Substitutions in a minibinder against DNA polymerase III subunit chi

The target is the chi subunit of Pseudomonas aeruginosa DNA polymerase III: MTRVDFYVIPSADPSARLQVACRLAEKAWRQGMQVYLHCADEAQRSELDGRLWSFRGEAFIPHSLAEEDAEAPVALGLGEPPGNHRDLLINLTLEAPGFVPNFSRVAELVVEEPAIRQAARDKFRFYREQGYPLQDHRLPRI

The starting design is a 71-residue minibinder: NKEKEKIIEILIAGLRKAWKVFRPAYRTLQKTKEKESEEAKRKREEAERLLAIFEKIYKIFQAAIKEVEAQ

In silico complex, binder last:
């Protein structure tokens, strides 16, 4: 049964989601999970890819664009995930994608920016109406 | 501060290029991790050696990025 976790970030900056996405992807990868980072557009995907390369510090996170290496434990994509990525979906788009049921967990990232906040409320209602187990996590100030 | 951003972009591009060279070694470890033949063990040992080199490259580039950010 797919679980949905909403991470509430105390920031108005949309890019704060990218920092949290990197931390979630690293944690999941260290636990042996296959992670799909669902990006809204190529600019966001490119920025996230760069952040994963410069993210902490002591160990690199094996990752690739989904179309370049479908077997990477952390894959970044704009559309449908590779078939082997079924553990964690990190959604950086404003909509609930149709492939949500393929994953064991979905992470939704919320900032105080109005459009993202409104989309998060709409997605929360949608997931609740579909019967997904839901939780909120309020993150500390960074 | 456009200069700092350009330097960091070049360093990240270097890491990305280096990873493409070492990525086959990583995939070899994934594909052979449960195999017990002498050939599989030899492949894992060579792949581990190559990935240790990449890890050193990664740490050097991270230190350089950190130093550029501090300026």
């Amino acid at each position: 049964m797919t679980r949905v976790d909403f991470y509430v970030i105390p920031s108005a900056d949309p890019s704060a989601r990218l920092q949290v996405a990197c931390r979630l992807a690293e944690k999941a990868w260290r636990q042996g999970m296959q992670v799909y980072l669902h990006c809204a557009d190529e600019a966001q995907r490119s920025e996230l890819d760069g952040r994963l390369w410069s993210f902490r510090g002591e160990a690199f996170i094996p990752h690739s664009l989904a179309e370049e290496d479908a077997e990477a434990p952390v894959a970044l994509g704009l559309g449908e995930p590779p078939g082997n990525h079924r553990d964690l979906l990190i959604n950086l788009t404003l909509e609930a994608p149709g492939f949500v049921p393929n994953f064991s967990r979905v992470a939704e990232l919320v900032v105080e920016e109005p459009a993202i906040r409104q989309a998060a409320r709409d997605k929360f209602r949608f997931y609740r109406e579909q019967g997904y187990p839901l939780q909120d996590h309020r993150l500390p100030r960074i | 501060n456009k200069e700092k951003e350009k330097i960091i972009e070049i360093l990240i591009a270097g890491l990305r290029k280096a990873w493409k060279v070492f990525r086959p070694a990583y995939r070899t470890l994934q594909k052979t991790k449960e195999k017990e033949s002498e050939e599989a063990k030899r492949k894992r040992e060579e792949a581990e050696r190559l990935l240790a080199i990449f890890e050193k490259i990664y740490k050097i580039f991270q230190a350089a990025i950190k130093e550029v950010e501090a300026q």

Two binder helices lie across a site built from a target helix, a short strand and neighboring loops. There the target presents aromatic Trp53 and Phe60, nonpolar Pro62 and Pro73, and acidic Asp49, Asp69 and Glu71. All structures and binding changes here are computational predictions, with nothing measured in the laboratory. Each round alters the reference, the best design so far, and is judged against it.

Round 1. I12Y replaces an isoleucine on binder helix 1 that rests against target Gly50 and Trp53. In this model, the substitution appears to leave binding about the same. The tyrosine keeps Trp53 and trades Gly50 for Ser54, while binder Arg27 loses its salt bridges. The position seems to accept a larger ring without profiting from it, and Ile12 stays.

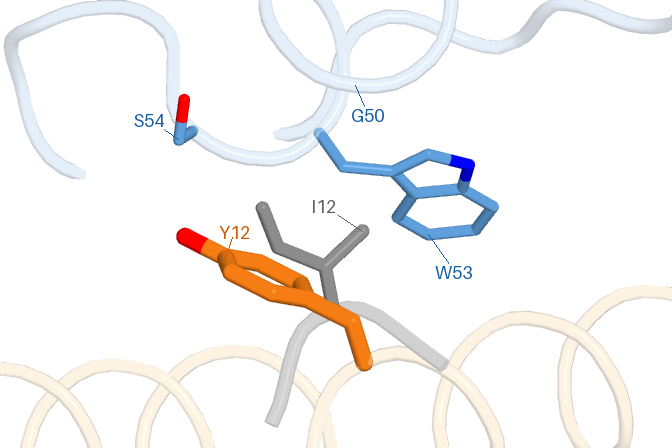
I12Y, with the old side chain gray, the new one orange, and target Gly50, Trp53 and Ser54 blue. Only one of the repeated predictions is pictured each time, with dashes for its possible hydrogen bonds; the text goes by what most predictions agree on, which may be fewer bonds.

Round 2. Y58A removes a ring on binder helix 2 that lies against target Ala59 and Phe60. Following this substitution, the binder is predicted to bind slightly less tightly. Alanine only grazes Phe60, although binder Gln62 gains a hydrogen bond to the Ala59 backbone and binder Ile65 meets target Ser54. These additions may cushion the loss of packing. The reference is unchanged.

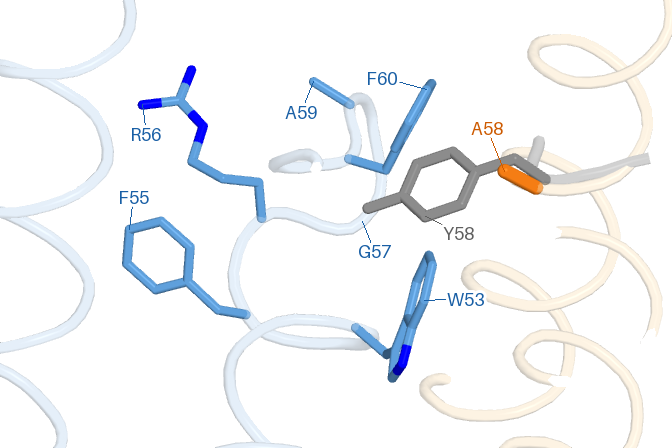
Y58A beside target Trp53, Ala59 and Phe60.

Round 3. Y58K puts lysine in place of the same tyrosine, over target Ala59 and Phe60. The computed outcome is a large loss of binding, and the binder can no longer be placed reliably. Since alanine costs little, the likelier culprit is a charge introduced against a nonpolar patch. Tyr58 is retained.

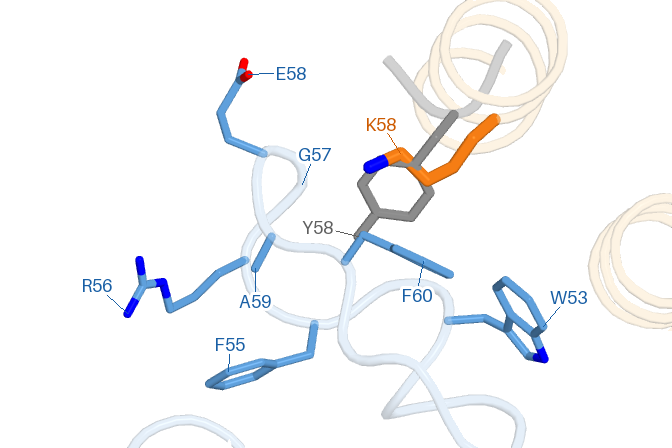
Y58K with target Trp53 and the stretch from Phe55 to Phe60.

Round 4. R16F replaces an arginine on binder helix 1 that forms a salt bridge with target Asp49 and leans on Trp53. In this model, the substitution appears to leave the binder far worse at binding. No dependable bound arrangement emerges. Phenylalanine cannot pair with a carboxylate, which suggests that the salt bridge matters, and the reference keeps Arg16.

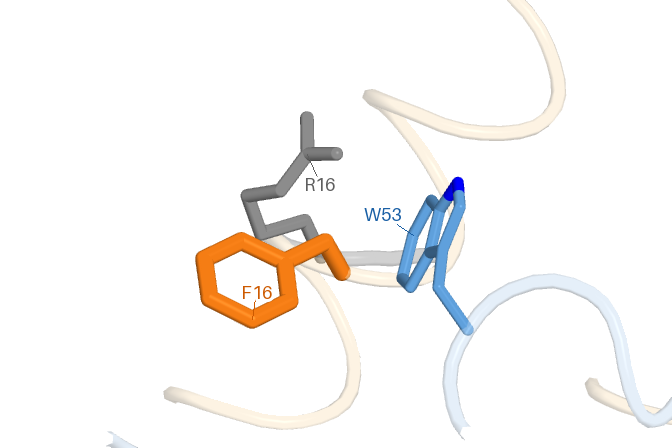
R16F near target Trp53, with the old binder superimposed on the new pose.

Round 5. R23F changes an arginine on binder helix 1 that hydrogen-bonds to target Ser64 and touches Asp69. Following this substitution, the binder is expected to bind slightly more tightly. The ring lies along target Asp69, Glu71 and Ala72, perhaps exploiting the nonpolar carbons that even an acidic loop offers. This design becomes the reference.

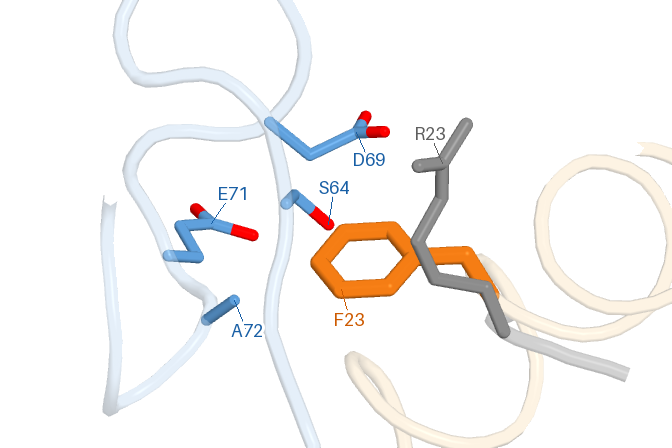
R23F among target Ser64, Asp69, Glu71 and Ala72.

Round 6. Q62R lengthens a side chain on binder helix 2 that hydrogen-bonds to the backbone of target Trp53 and touches Ser54. The predicted outcome is no real change in binding. Arginine bonds instead to the backbone of target Ser54 and Gly57, apparently an even exchange, and is not carried forward.

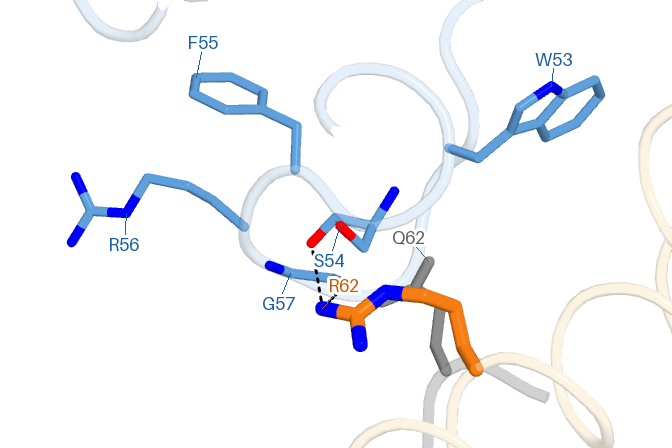
Q62R alongside target Trp53 through Gly57.

Round 7. F23N puts a small amide in place of the binder ring lying on target Asp69, Glu71 and Ala72. In this model, the binder appears no better or worse at binding. Asparagine hydrogen-bonds to Asp69, while binder Arg27 regains its salt bridge to that residue and bonds to the Glu71 backbone. Polar contacts seem able to stand in for packing here. Phe23 remains.

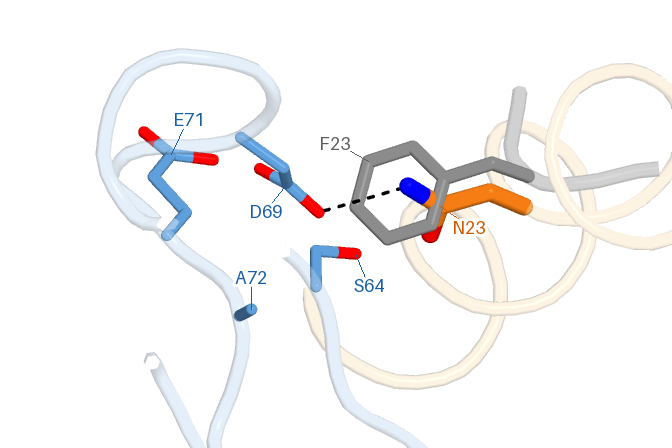
F23N with target Ser64, Asp69, Glu71 and Ala72.

Round 8. E69K reverses the charge of a glutamate on binder helix 2 that has no lasting contact with the target. Following this substitution, the binder is predicted to bind about as tightly as the reference. Lysine merely brushes target Ser54, and contacts elsewhere are both gained and lost. The position is probably too peripheral to matter much, and the reference stands.

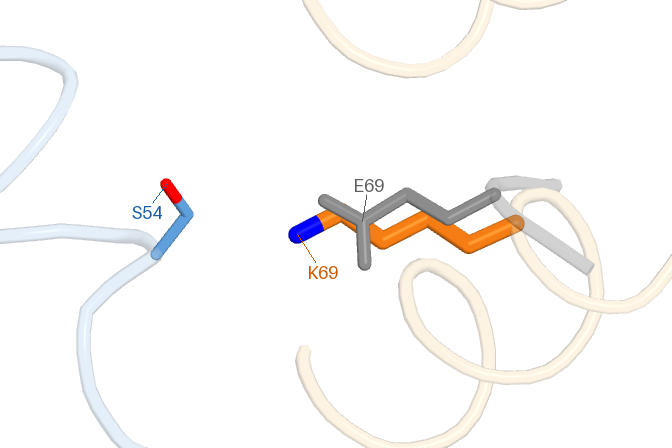
E69K near target Ser54.

Round 9. R16Y substitutes tyrosine for the binder arginine paired with target Asp49. The modelled outcome is a large loss of binding, with no trustworthy placement of the binder. A hydroxyl evidently does not rescue an aromatic ring here. Lost charge would explain both substitutions at this position, though so could a poor fit of rigid rings. Arg16 stays.

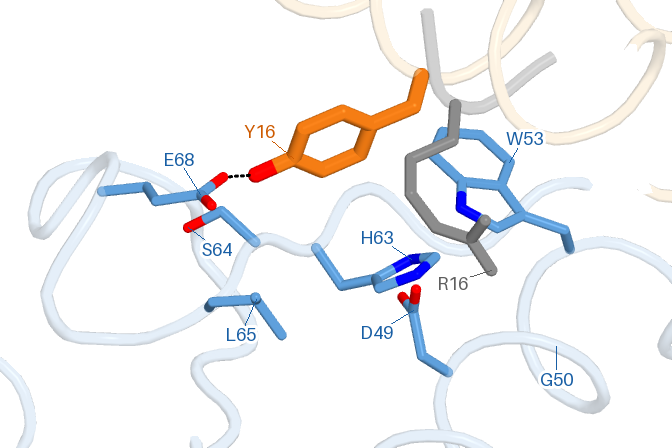
R16Y amid target Asp49, Trp53, His63, Ser64 and Glu68.

Round 10. K59N replaces a lysine on binder helix 2 that only just reaches target Glu58. In this model, the substitution appears to leave the binder worse at binding. Asparagine makes no persistent contact, binder Glu55 and Gln62 lose packing, and binder Arg27 and Lys31 gain salt bridges. Similar shifts cost nothing overall in round 8, so the contacts do not explain the result; weaker attraction to the acidic surface is one possibility. Lys59 is kept.

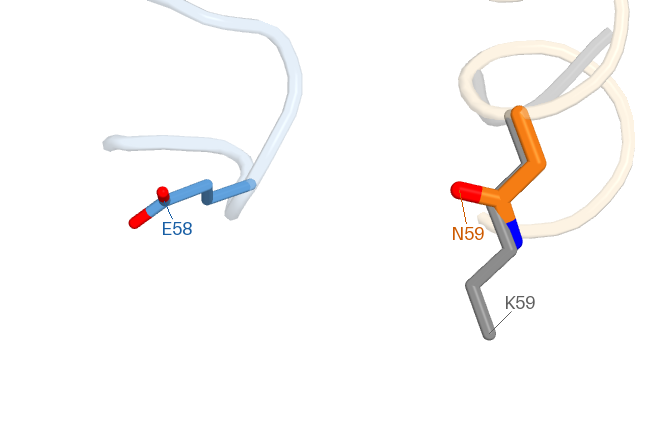
K59N beside target Glu58.

Round 11. Y26W enlarges a ring on binder helix 1 that sits against target Pro62 and Pro73. Following this substitution, the binder is predicted to bind more tightly. Tryptophan engages the same prolines. Proline rings stack well on aromatic faces, and the broader indole probably covers them more fully. Y26W joins R23F in the reference.

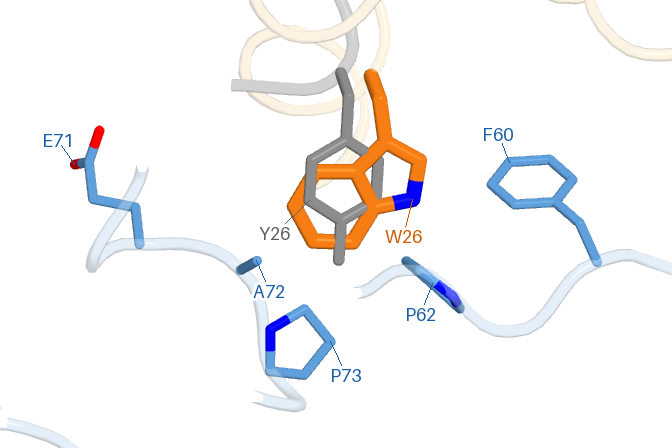
Y26W with target Phe60, Pro62, Glu71, Ala72 and Pro73.

Round 12. Q62N shortens the binder glutamine that bonds to the backbone of target Trp53 and touches Ser54. The computed outcome is a gain in binding. Asparagine preserves the hydrogen bond and settles against target Gly57. Binder Tyr58 adds hydrogen bonds to the backbone of target Trp53 and Arg56, and binder Lys31 pairs with target Glu71. The shorter amide may let the helix seat more snugly than glutamine or arginine allows. Q62N enters the reference.

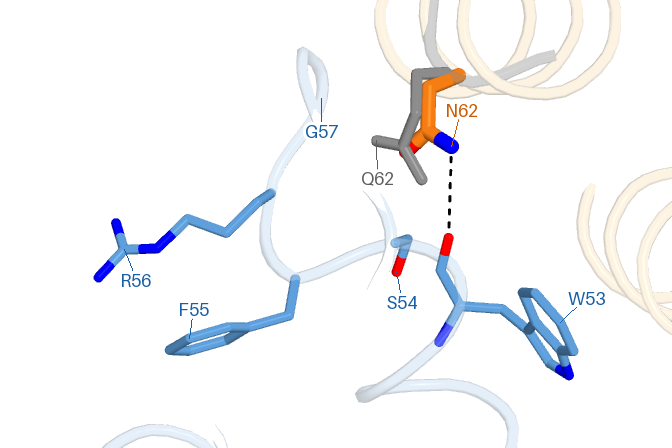
Q62N beside target Trp53 through Gly57.

Round 13. L15F enlarges a leucine on binder helix 1 that contacts target Trp53. In this model, the substitution appears to weaken binding greatly. Phenylalanine still meets Trp53, but among other shifts, binder Lys20 loses its salt bridge to target Glu68 and binder Tyr58 leaves target Gly57. These changes hardly account for so large a loss, though the ring may crowd Trp53. Leu15 is retained.

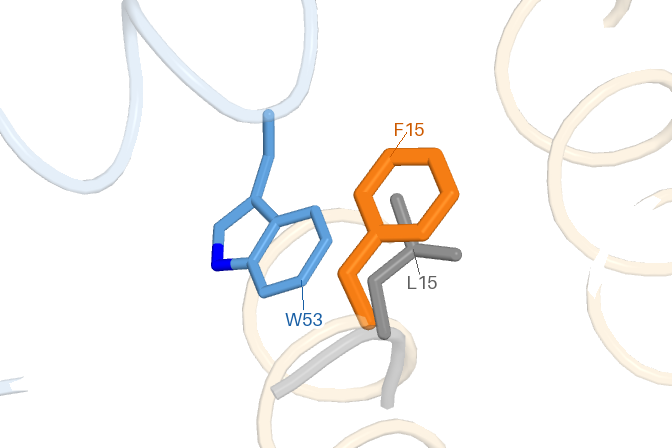
L15F next to target Trp53.

Round 14. F54V shrinks a residue on binder helix 2 that touches both Trp53 and Phe60 of the target. Following this substitution, the binder is expected to bind far less tightly. Its position on the target becomes uncertain. Valine is probably too short to span the two rings, and it also suits a helix less well. Phe54 stays.

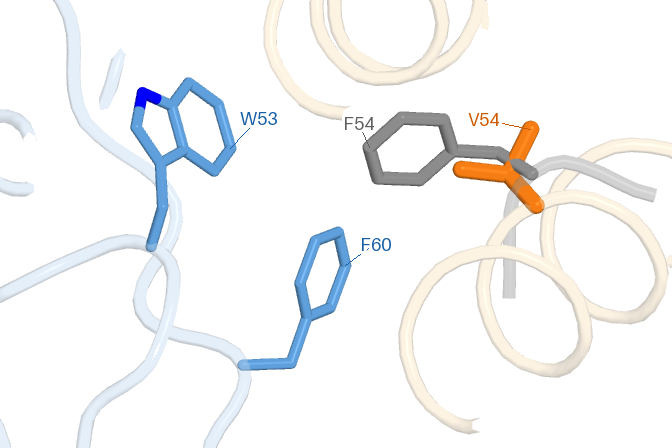
F54V with target Trp53 and Phe60.

The best design overall carries R23F/Y26W/Q62N: NKEKEKIIEILIAGLRKAWKVFFPAWRTLQKTKEKESEEAKRKREEAERLLAIFEKIYKIFNAAIKEVEAQ

It is predicted to bind far better than the starting design, with moderate confidence in the modelled interface.

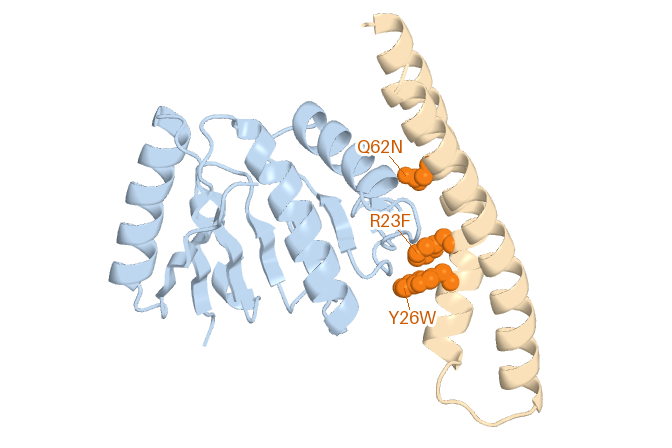
The final complex, with the target pale blue, the binder pale orange and the R23F/Y26W/Q62N side chains as orange spheres.

The predictions favor a binder that covers target Trp53 and Phe60 with a nonpolar cluster of Ile12, Leu15, Trp19, Phe54 and Tyr58, although the case for Trp19 rests on contacts alone. Around it, they favor arginine at binder position 16 for target Asp49, tryptophan at 26 for the two prolines, a short amide at 62 for the target backbone, and lysine over asparagine at 59. Position 23 accepts either phenylalanine or asparagine, while 12 and 69 tolerate the substitutions tried. They argue against aromatic rings at 15 or 16, a small branched side chain at 54, and a positive charge at 58.